Substitutions in a minibinder directed at the Clp protease adapter ClpS

The binder covered a surface of ClpS, the ATP-dependent Clp protease adapter protein of an unclassified Candidatus Pelagibacter, where an acidic loop with an exposed phenylalanine adjoined helices bearing methionine, isoleucine, histidine and further acidic side chains. The 87-residue minibinder lay across this surface with its second and third helices. All complexes described here were modeled, and every binding outcome is a prediction drawn from them, not a measurement.

Target sequence: MNNLLKLPKNIRKKKINAPKKIALYLLNDDFTSMDFVVKILIMYFNKHNHEAEKLMIKVHTYGKALCGIYSLDIGITKRNAVNKYSRDNSYPLKCISKKI

Starting binder sequence: MKKKTSKEIRKLLKKLKKYKAKFEYLIERFNKNKTNERILKRMKEYERYVESSKSNEESKLLFAELGLKFYKKRLRRLKKLIKEEEK

This is the structural model for those sequences.
Amino acid sequence: MNNLLKLPKNIRKKKINAPKKIALYLLNDDFTSMDFVVKILIMYFNKHNHEAEKLMIKVHTYGKALCGIYSLDIGITKRNAVNKYSRDNSYPLKCISKKI
Amino acid sequence: MKKKTSKEIRKLLKKLKKYKAKFEYLIERFNKNKTNERILKRMKEYERYVESSKSNEESKLLFAELGLKFYKKRLRRLKKLIKEEEK
Repeated sequence: MNNLLKLPKNIRKKKINAPKKIALYLLNDDFTSMDFVVKILIMYFNKHNHEAEKLMIKVHTYGKALCGIYSLDIGITKRNAVNKYSRDNSYPLKCISKKI
Repeated sequence: MKKKTSKEIRKLLKKLKKYKAKFEYLIERFNKNKTNERILKRMKEYERYVESSKSNEESKLLFAELGLKFYKKRLRRLKKLIKEEEK
């Protein structure tokens, strides 16, 4: 009897849920400089200066702003890199991710 | 319409400068530290964005209003801390 033929299809449910894209957001805080937020948006999210300033304003106005949508692997790497860079510069700026 | 908005921006900017001057005076004499210097830097950034020739009037007004809320919050907290240390 070959037990491989009895593998439940339930194990495949994660494969049926194809890799999702994730959205990255920057969260507002009282201590991170506005110039640093603009720098992050340019360096890590490929925004031009005017776009970056508009997004920085949205962070302050709405408490967070959508910075981009990425594949899971790229998005997680980028989220972690932004957070590490922020801490290395002694800022509490937080980038979060949400599955779409 | 534009003249009214510019007058309101100038009025708010005067308030921003007044509150920042008070905050700067207090931190220099009573509570200078890294955290308060970061707050002062952010106050200066609000004013720079309000004063920028590249910003449209809607953005300037928004920054002035957000800035005023931020300055009042941080000034109130600083005054409270100073008063508690005098006890």

Each mutant was made from and compared with the parent, meaning the best design up to that point. Substitutions always refer to the binder.

1. Arg38Thr+Arg42Tyr reduced predicted binding. In the parent's second helix, Arg38 hydrogen-bonded to the backbone of target Ser90, while Arg42 bonded to target Asn28, His60 and the backbone of Asp29 and Asp30. The mutant could not be placed reliably, possibly for want of these hydrogen-bond donors.

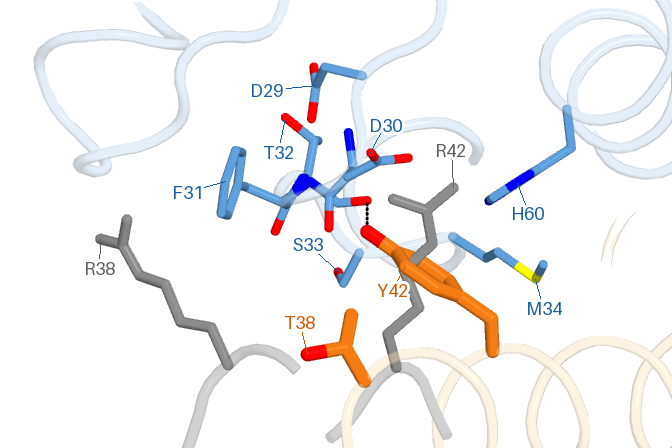
Arg38Thr+Arg42Tyr near target Asp29 to Met34 and His60, with old side chains in gray, new ones in orange and target residues in blue. In every panel, a dashed line is a polar contact in that particular model; the text counts only contacts that most of the models share.

2. Arg42Ser+Leu66Ser was predicted to weaken binding. Both original side chains had rested against target His60, Leu66 doing so from the third helix. Serines were probably too short to replace them, although the model gave no dependable arrangement to examine.

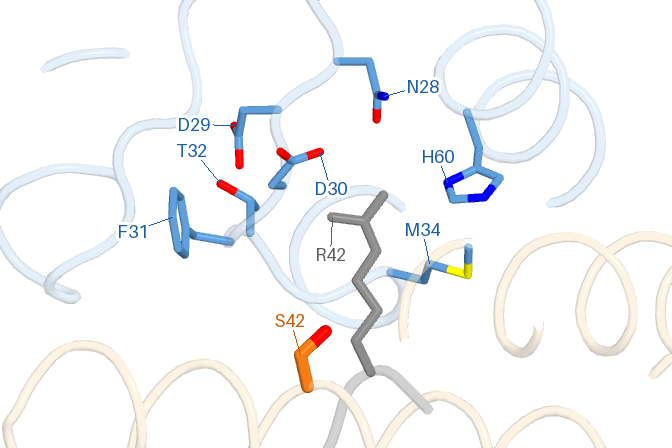
Arg42Ser beside target Asn28, Asp29, Asp30 and His60.

3. Leu62Ile left predicted binding essentially unchanged. Either isomer at this third-helix position only grazed target Ile57 and Thr61, which may explain why moving the side-chain branch mattered little. The starting design remained the parent.

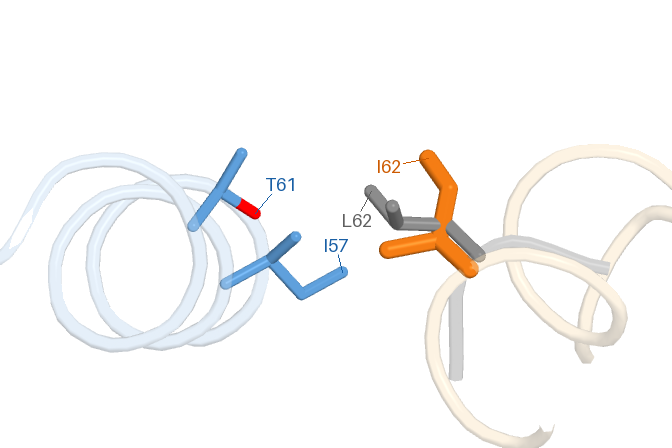
Leu62Ile opposite target Ile57 and Thr61.

4. Glu37Met+Ser52Arg greatly improved predicted binding. Binder position 37, in the second helix, had no stable target contact before or after. In the loop following that helix, Arg52 formed a salt bridge to target Glu53, where serine had made no lasting contact. Binder Glu45 and Tyr49 also gained hydrogen bonds to target Ser33 and Asp35, respectively, and Leu62 settled against target Ile57. The new charge pair was a plausible contributor, but neither substitution was tested alone. Both were carried forward.

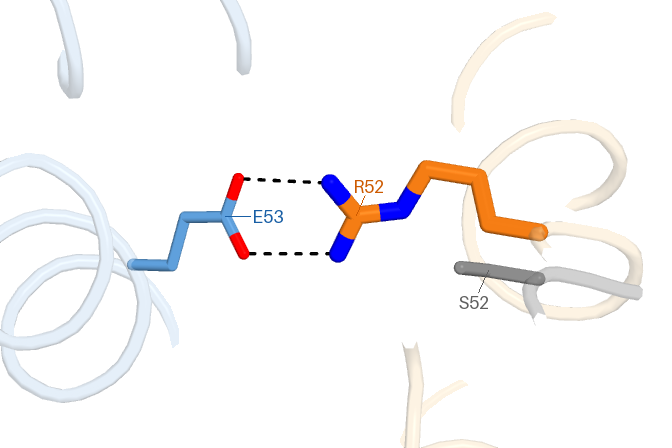
Ser52Arg with target Glu53.

5. Arg77Lys was predicted to be helpful. Neither side chain at this third-helix position engaged the target consistently. Nearby binder Arg74 gained packing against target Asp30, so the benefit may have been indirect. Lys77 became part of the parent.

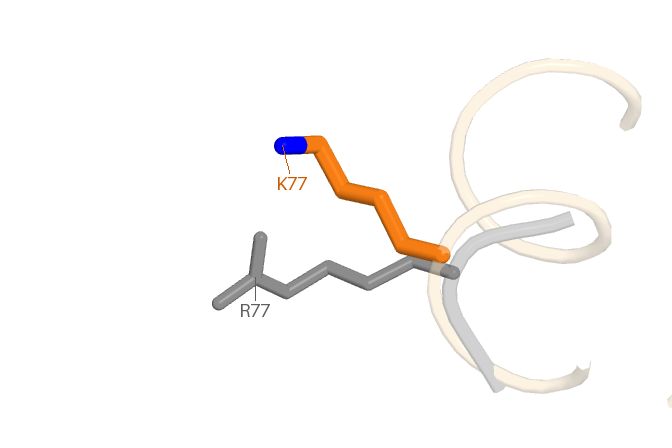
Arg77Lys, with no target residue near enough to be drawn.

6. Arg52Lys made the design much less likely to bind, by the model. Lysine preserved the salt bridge to target Glu53. Binder Arg74 lost its packing against target Asp30, while Arg42 gained a salt bridge to target Asp29. These shifts did not readily explain so large a loss, but positive charge alone seemed insufficient at position 52.

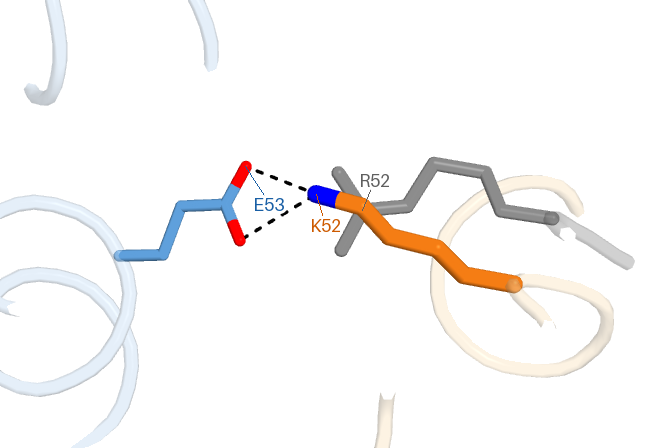
Arg52Lys facing target Glu53.

7. Glu45Lys+Tyr49Phe sharply reduced predicted binding. In the parent's second helix, Glu45 hydrogen-bonded to target Ser33 and the backbone of Met34 and Asp35, and Tyr49 bonded to target Asp35. No reliable complex emerged for the mutant. Although lysine removed a like-charge pairing with that aspartate, it cannot accept hydrogen bonds as a carboxylate does, and phenylalanine lacks the hydroxyl. Either loss could have contributed.

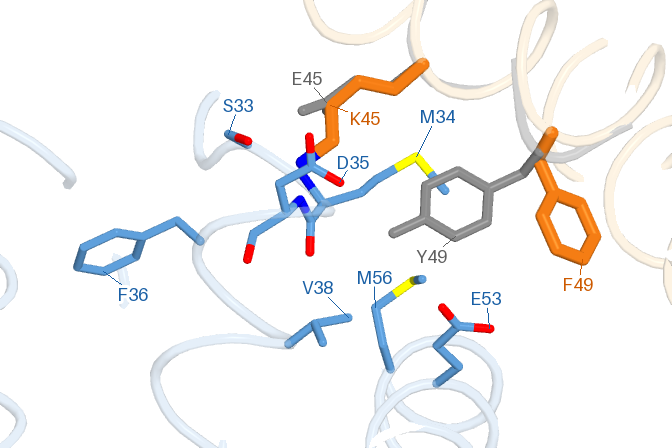
Glu45Lys+Tyr49Phe laid onto the parent's pose, near target Ser33, Met34, Asp35, Glu53 and Met56.

8. Arg48Lys was predicted to be very harmful. The salt bridge from this second-helix position to target Asp35 survived. However, binder Tyr49 lost contact with target Glu53, and Arg42 traded its bond to the backbone of target Asp30 for a salt bridge with Asp29. The shorter side chain may have altered how the helix was seated.

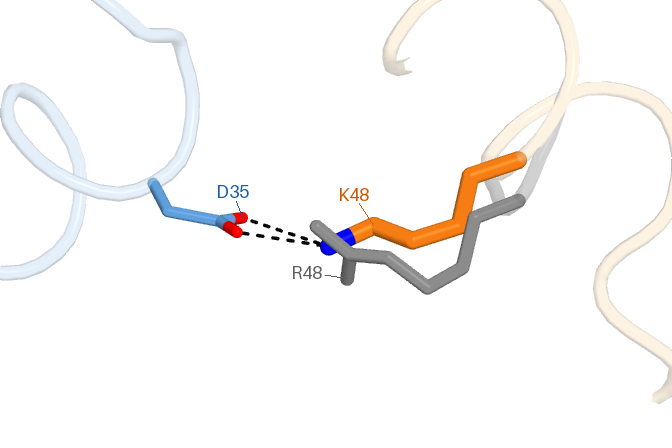
Arg48Lys next to target Asp35.

9. Arg38Ser+Phe70Val was predicted to weaken binding greatly. Binder Arg38 had lain against target Ser90 and Tyr91, bonding to the Ser90 backbone, and Phe70 in the third helix had covered target Asp30. The mutant's placement was uncertain. Shortening both side chains presumably withdrew support from two target loops at once.

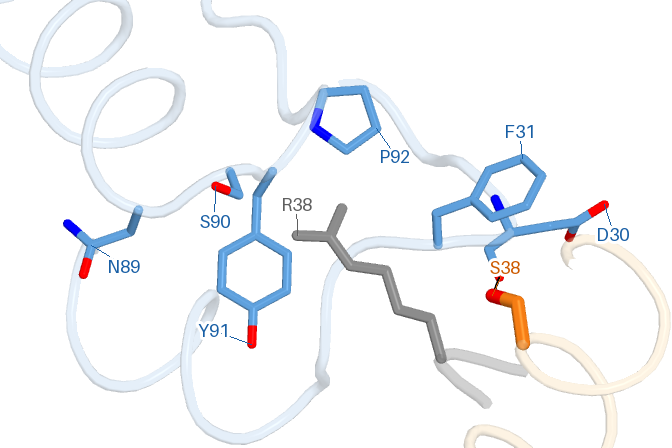
Arg38Ser near target Phe31, Ser90 and Tyr91.

10. With Arg74Asn, predicted binding fell steeply. From the third helix, arginine had formed a salt bridge with target Asp30 and packed against both Asp30 and Phe31. The short, neutral asparagine scarcely reached Asp30, suggesting a need for length and positive charge.

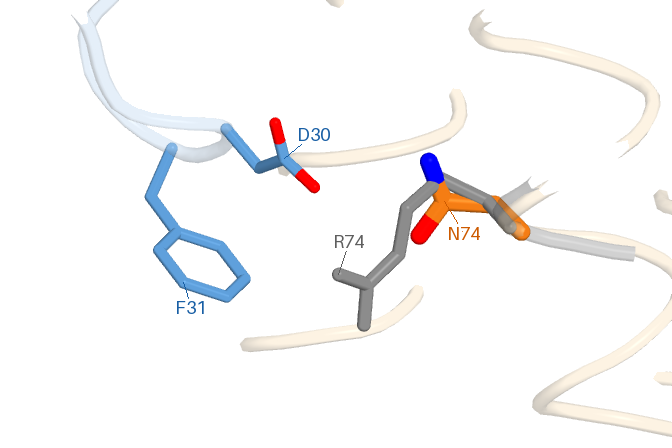
Arg74Asn beside target Asp30 and Phe31.

11. Thr35Arg+Tyr49Val was far less likely to bind, by the model. In the second helix, binder Thr35 had touched target Phe31, and Tyr49 had spanned target Met34, Glu53 and Met56 while bonding to Asp35. No well-defined binding mode was found, so possible crowding by arginine could not be separated from loss of the aromatic ring.

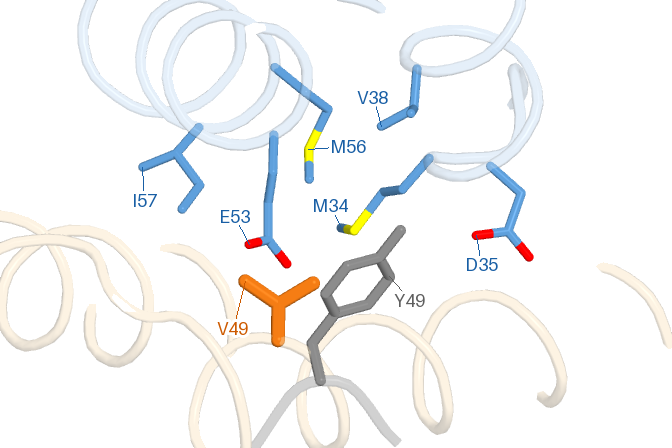
Tyr49Val among target Met34, Asp35, Glu53 and Met56.

12. Arg42Gln+Phe70Leu strongly reduced predicted binding. Binder Arg42 had bonded to target His60 and the backbone of Asp29 and Asp30, and both original residues had packed against Asp30. The model did not settle on a trustworthy complex. Glutamine may have lacked the reach and charge for this acidic loop, though leucine could also have contributed.

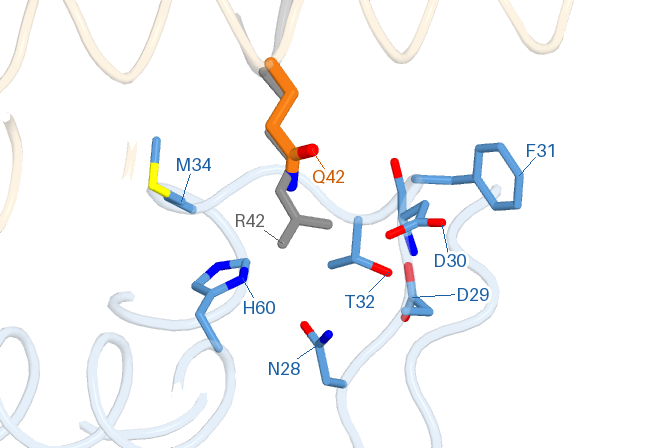
Arg42Gln near target Asp29, Asp30, Met34 and His60.

13. Arg42Ser alone was predicted to be highly harmful. Without the arginine's hydrogen bonds and its packing against target Asp30 and Met34, the binder could not be positioned with confidence. This implicated Arg42 as an anchor, consistent with every earlier mutant that replaced it.

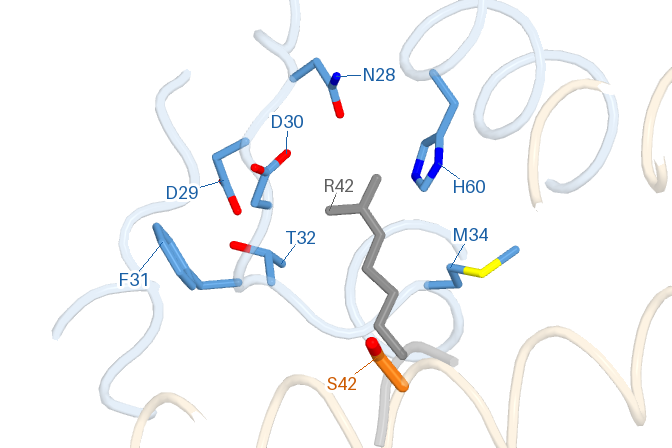
Arg42Ser superimposed on the parent's pose, with target Asp29, Asp30, Met34 and His60.

14. Tyr49Trp greatly reduced predicted binding. Tryptophan still met target Glu53 and Met56, but lost the contact with Met34 and the hydrogen bond to Asp35. Binder Glu45 also lost its bond to target Ser33. The larger ring apparently could not reproduce tyrosine's fit.

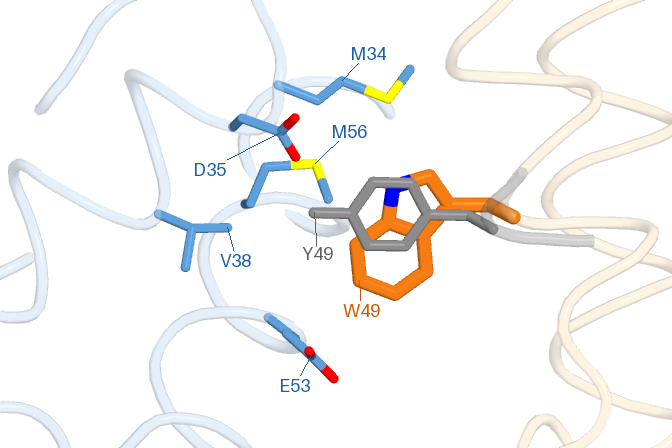
Tyr49Trp with target Met34, Asp35, Glu53 and Met56.

15. Tyr49Gln was predicted to weaken binding severely. Glutamine only brushed target Met34 and Met56 and made no bond to Asp35. Binder Glu45 lost its bonds to target Ser33 and the Asp35 backbone, and Phe63 lost contact with target Met56. A polar group without the ring seemed inadequate beside these methionines.

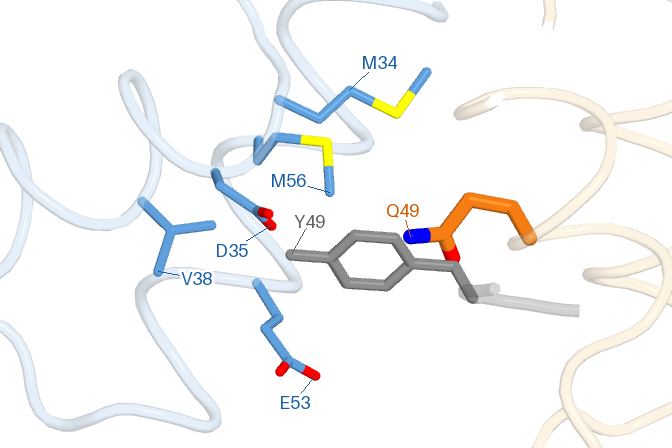
Tyr49Gln opposite target Met34, Asp35, Glu53 and Met56.

16. Phe70Tyr+Arg74Tyr made binding much less likely in the model. Both tyrosines packed against target Asp30 and hydrogen-bonded to it, Tyr70 through the target backbone. Position 74, however, lost its salt bridge and its contact with target Phe31. As the result with asparagine suggested, neutral groups may have been poor replacements for that arginine.

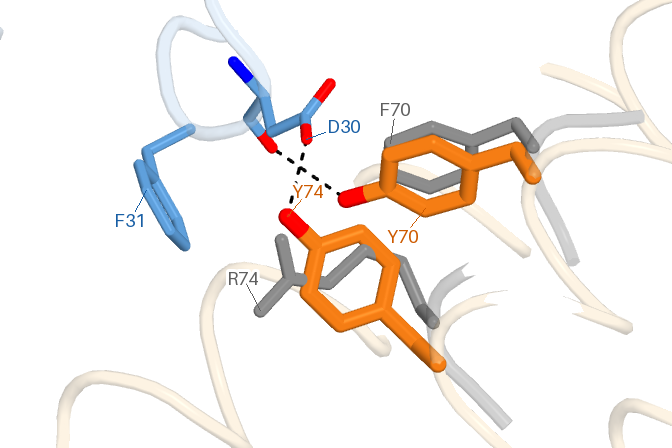
Phe70Tyr+Arg74Tyr beside target Asp30 and Phe31.

17. Phe63Ile was predicted to strengthen binding. Phenylalanine in the third helix had contacted target Met34, Met56 and Ile57, whereas isoleucine retained only Ile57. The lost contacts did not explain the gain, although a smaller hydrophobic side chain may have fitted more easily. Ile63 was carried into the parent.

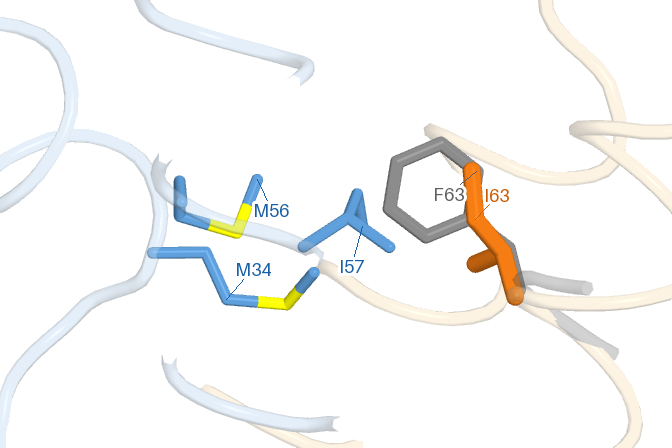
Phe63Ile facing target Met34, Met56 and Ile57.

18. Tyr49Phe on its own caused a large reduction in predicted binding. The ring still lay against target Met34, Glu53 and Met56, but the hydrogen bond to Asp35 was gone. Binder Glu45 lost its bonds to target Ser33 and the Asp35 backbone, and Arg42 lost contact with target Met34. A new bond from binder Ser55 to target Glu53 did not compensate. The hydroxyl therefore appeared to support the surrounding polar network.

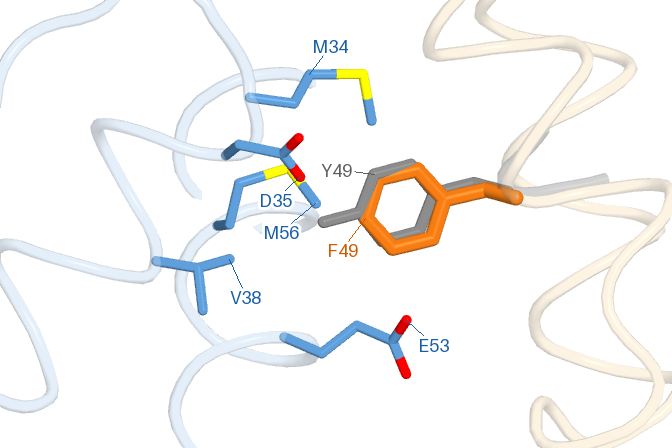
Tyr49Phe near target Met34, Asp35, Glu53 and Met56.

19. Tyr46Met was predicted to be very harmful. This second-helix tyrosine had packed against target Met34 and hydrogen-bonded to His60, whereas methionine made only glancing contact with Met34. Binder Glu45 lost its bonds to target Ser33 and the Asp35 backbone, and Tyr49 gained contact with target Ile57 but lost its bond to Asp35. Tyr46 probably helped hold its neighbors in register.

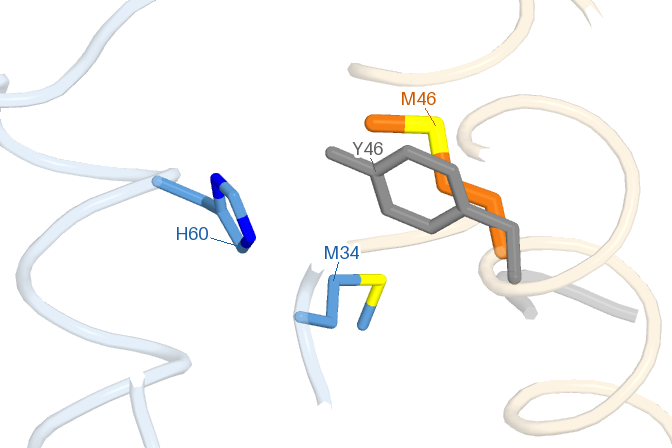
Tyr46Met with target Met34 and His60.

The best design was mutant 17, which carried Glu37Met+Ser52Arg+Phe63Ile+Arg77Lys. Its interface was modeled with confidence, and its predicted binding was greatly improved over that of the starting design.

Final binder sequence: MKKKTSKEIRKLLKKLKKYKAKFEYLIERFNKNKTNMRILKRMKEYERYVERSKSNEESKLLIAELGLKFYKKRLRKLKKLIKEEEK

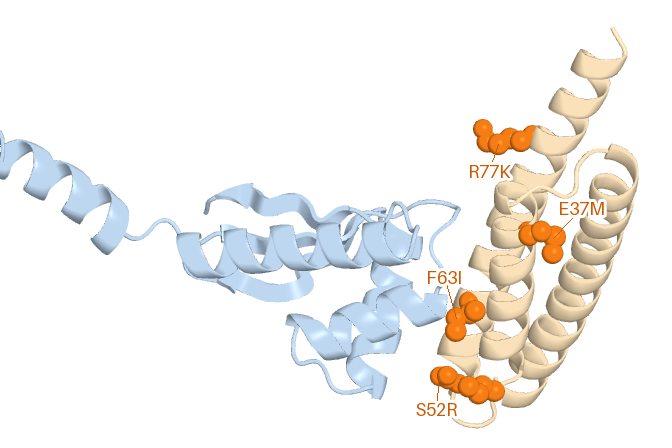
The final complex, with the target in pale blue, the binder in pale orange and side chains that differ from the start as orange spheres.

Overall, the predictions favored a binder that met the acidic residues of ClpS with arginines: Arg42 at the target's Asp29–Asp30 backbone and His60, Arg48 at target Asp35, Arg52 at target Glu53 and Arg74 at target Asp30. Around target Met34, they favored tyrosines at binder positions 46 and 49, which combined ring packing with hydrogen bonds, alongside Glu45 bonding to the target backbone. Isoleucine was preferred to phenylalanine at binder position 63, opposite target Ile57, and lysine to arginine at position 77, outside the direct contacts. Support for binder Thr35, Met37, Arg38, Glu45 and Phe70 was less certain, because those positions were changed only in pairs. The predictions disfavored lysine at 48 or 52, even with the salt bridge intact, neutral residues at 42 or 74, and every replacement tried for either tyrosine.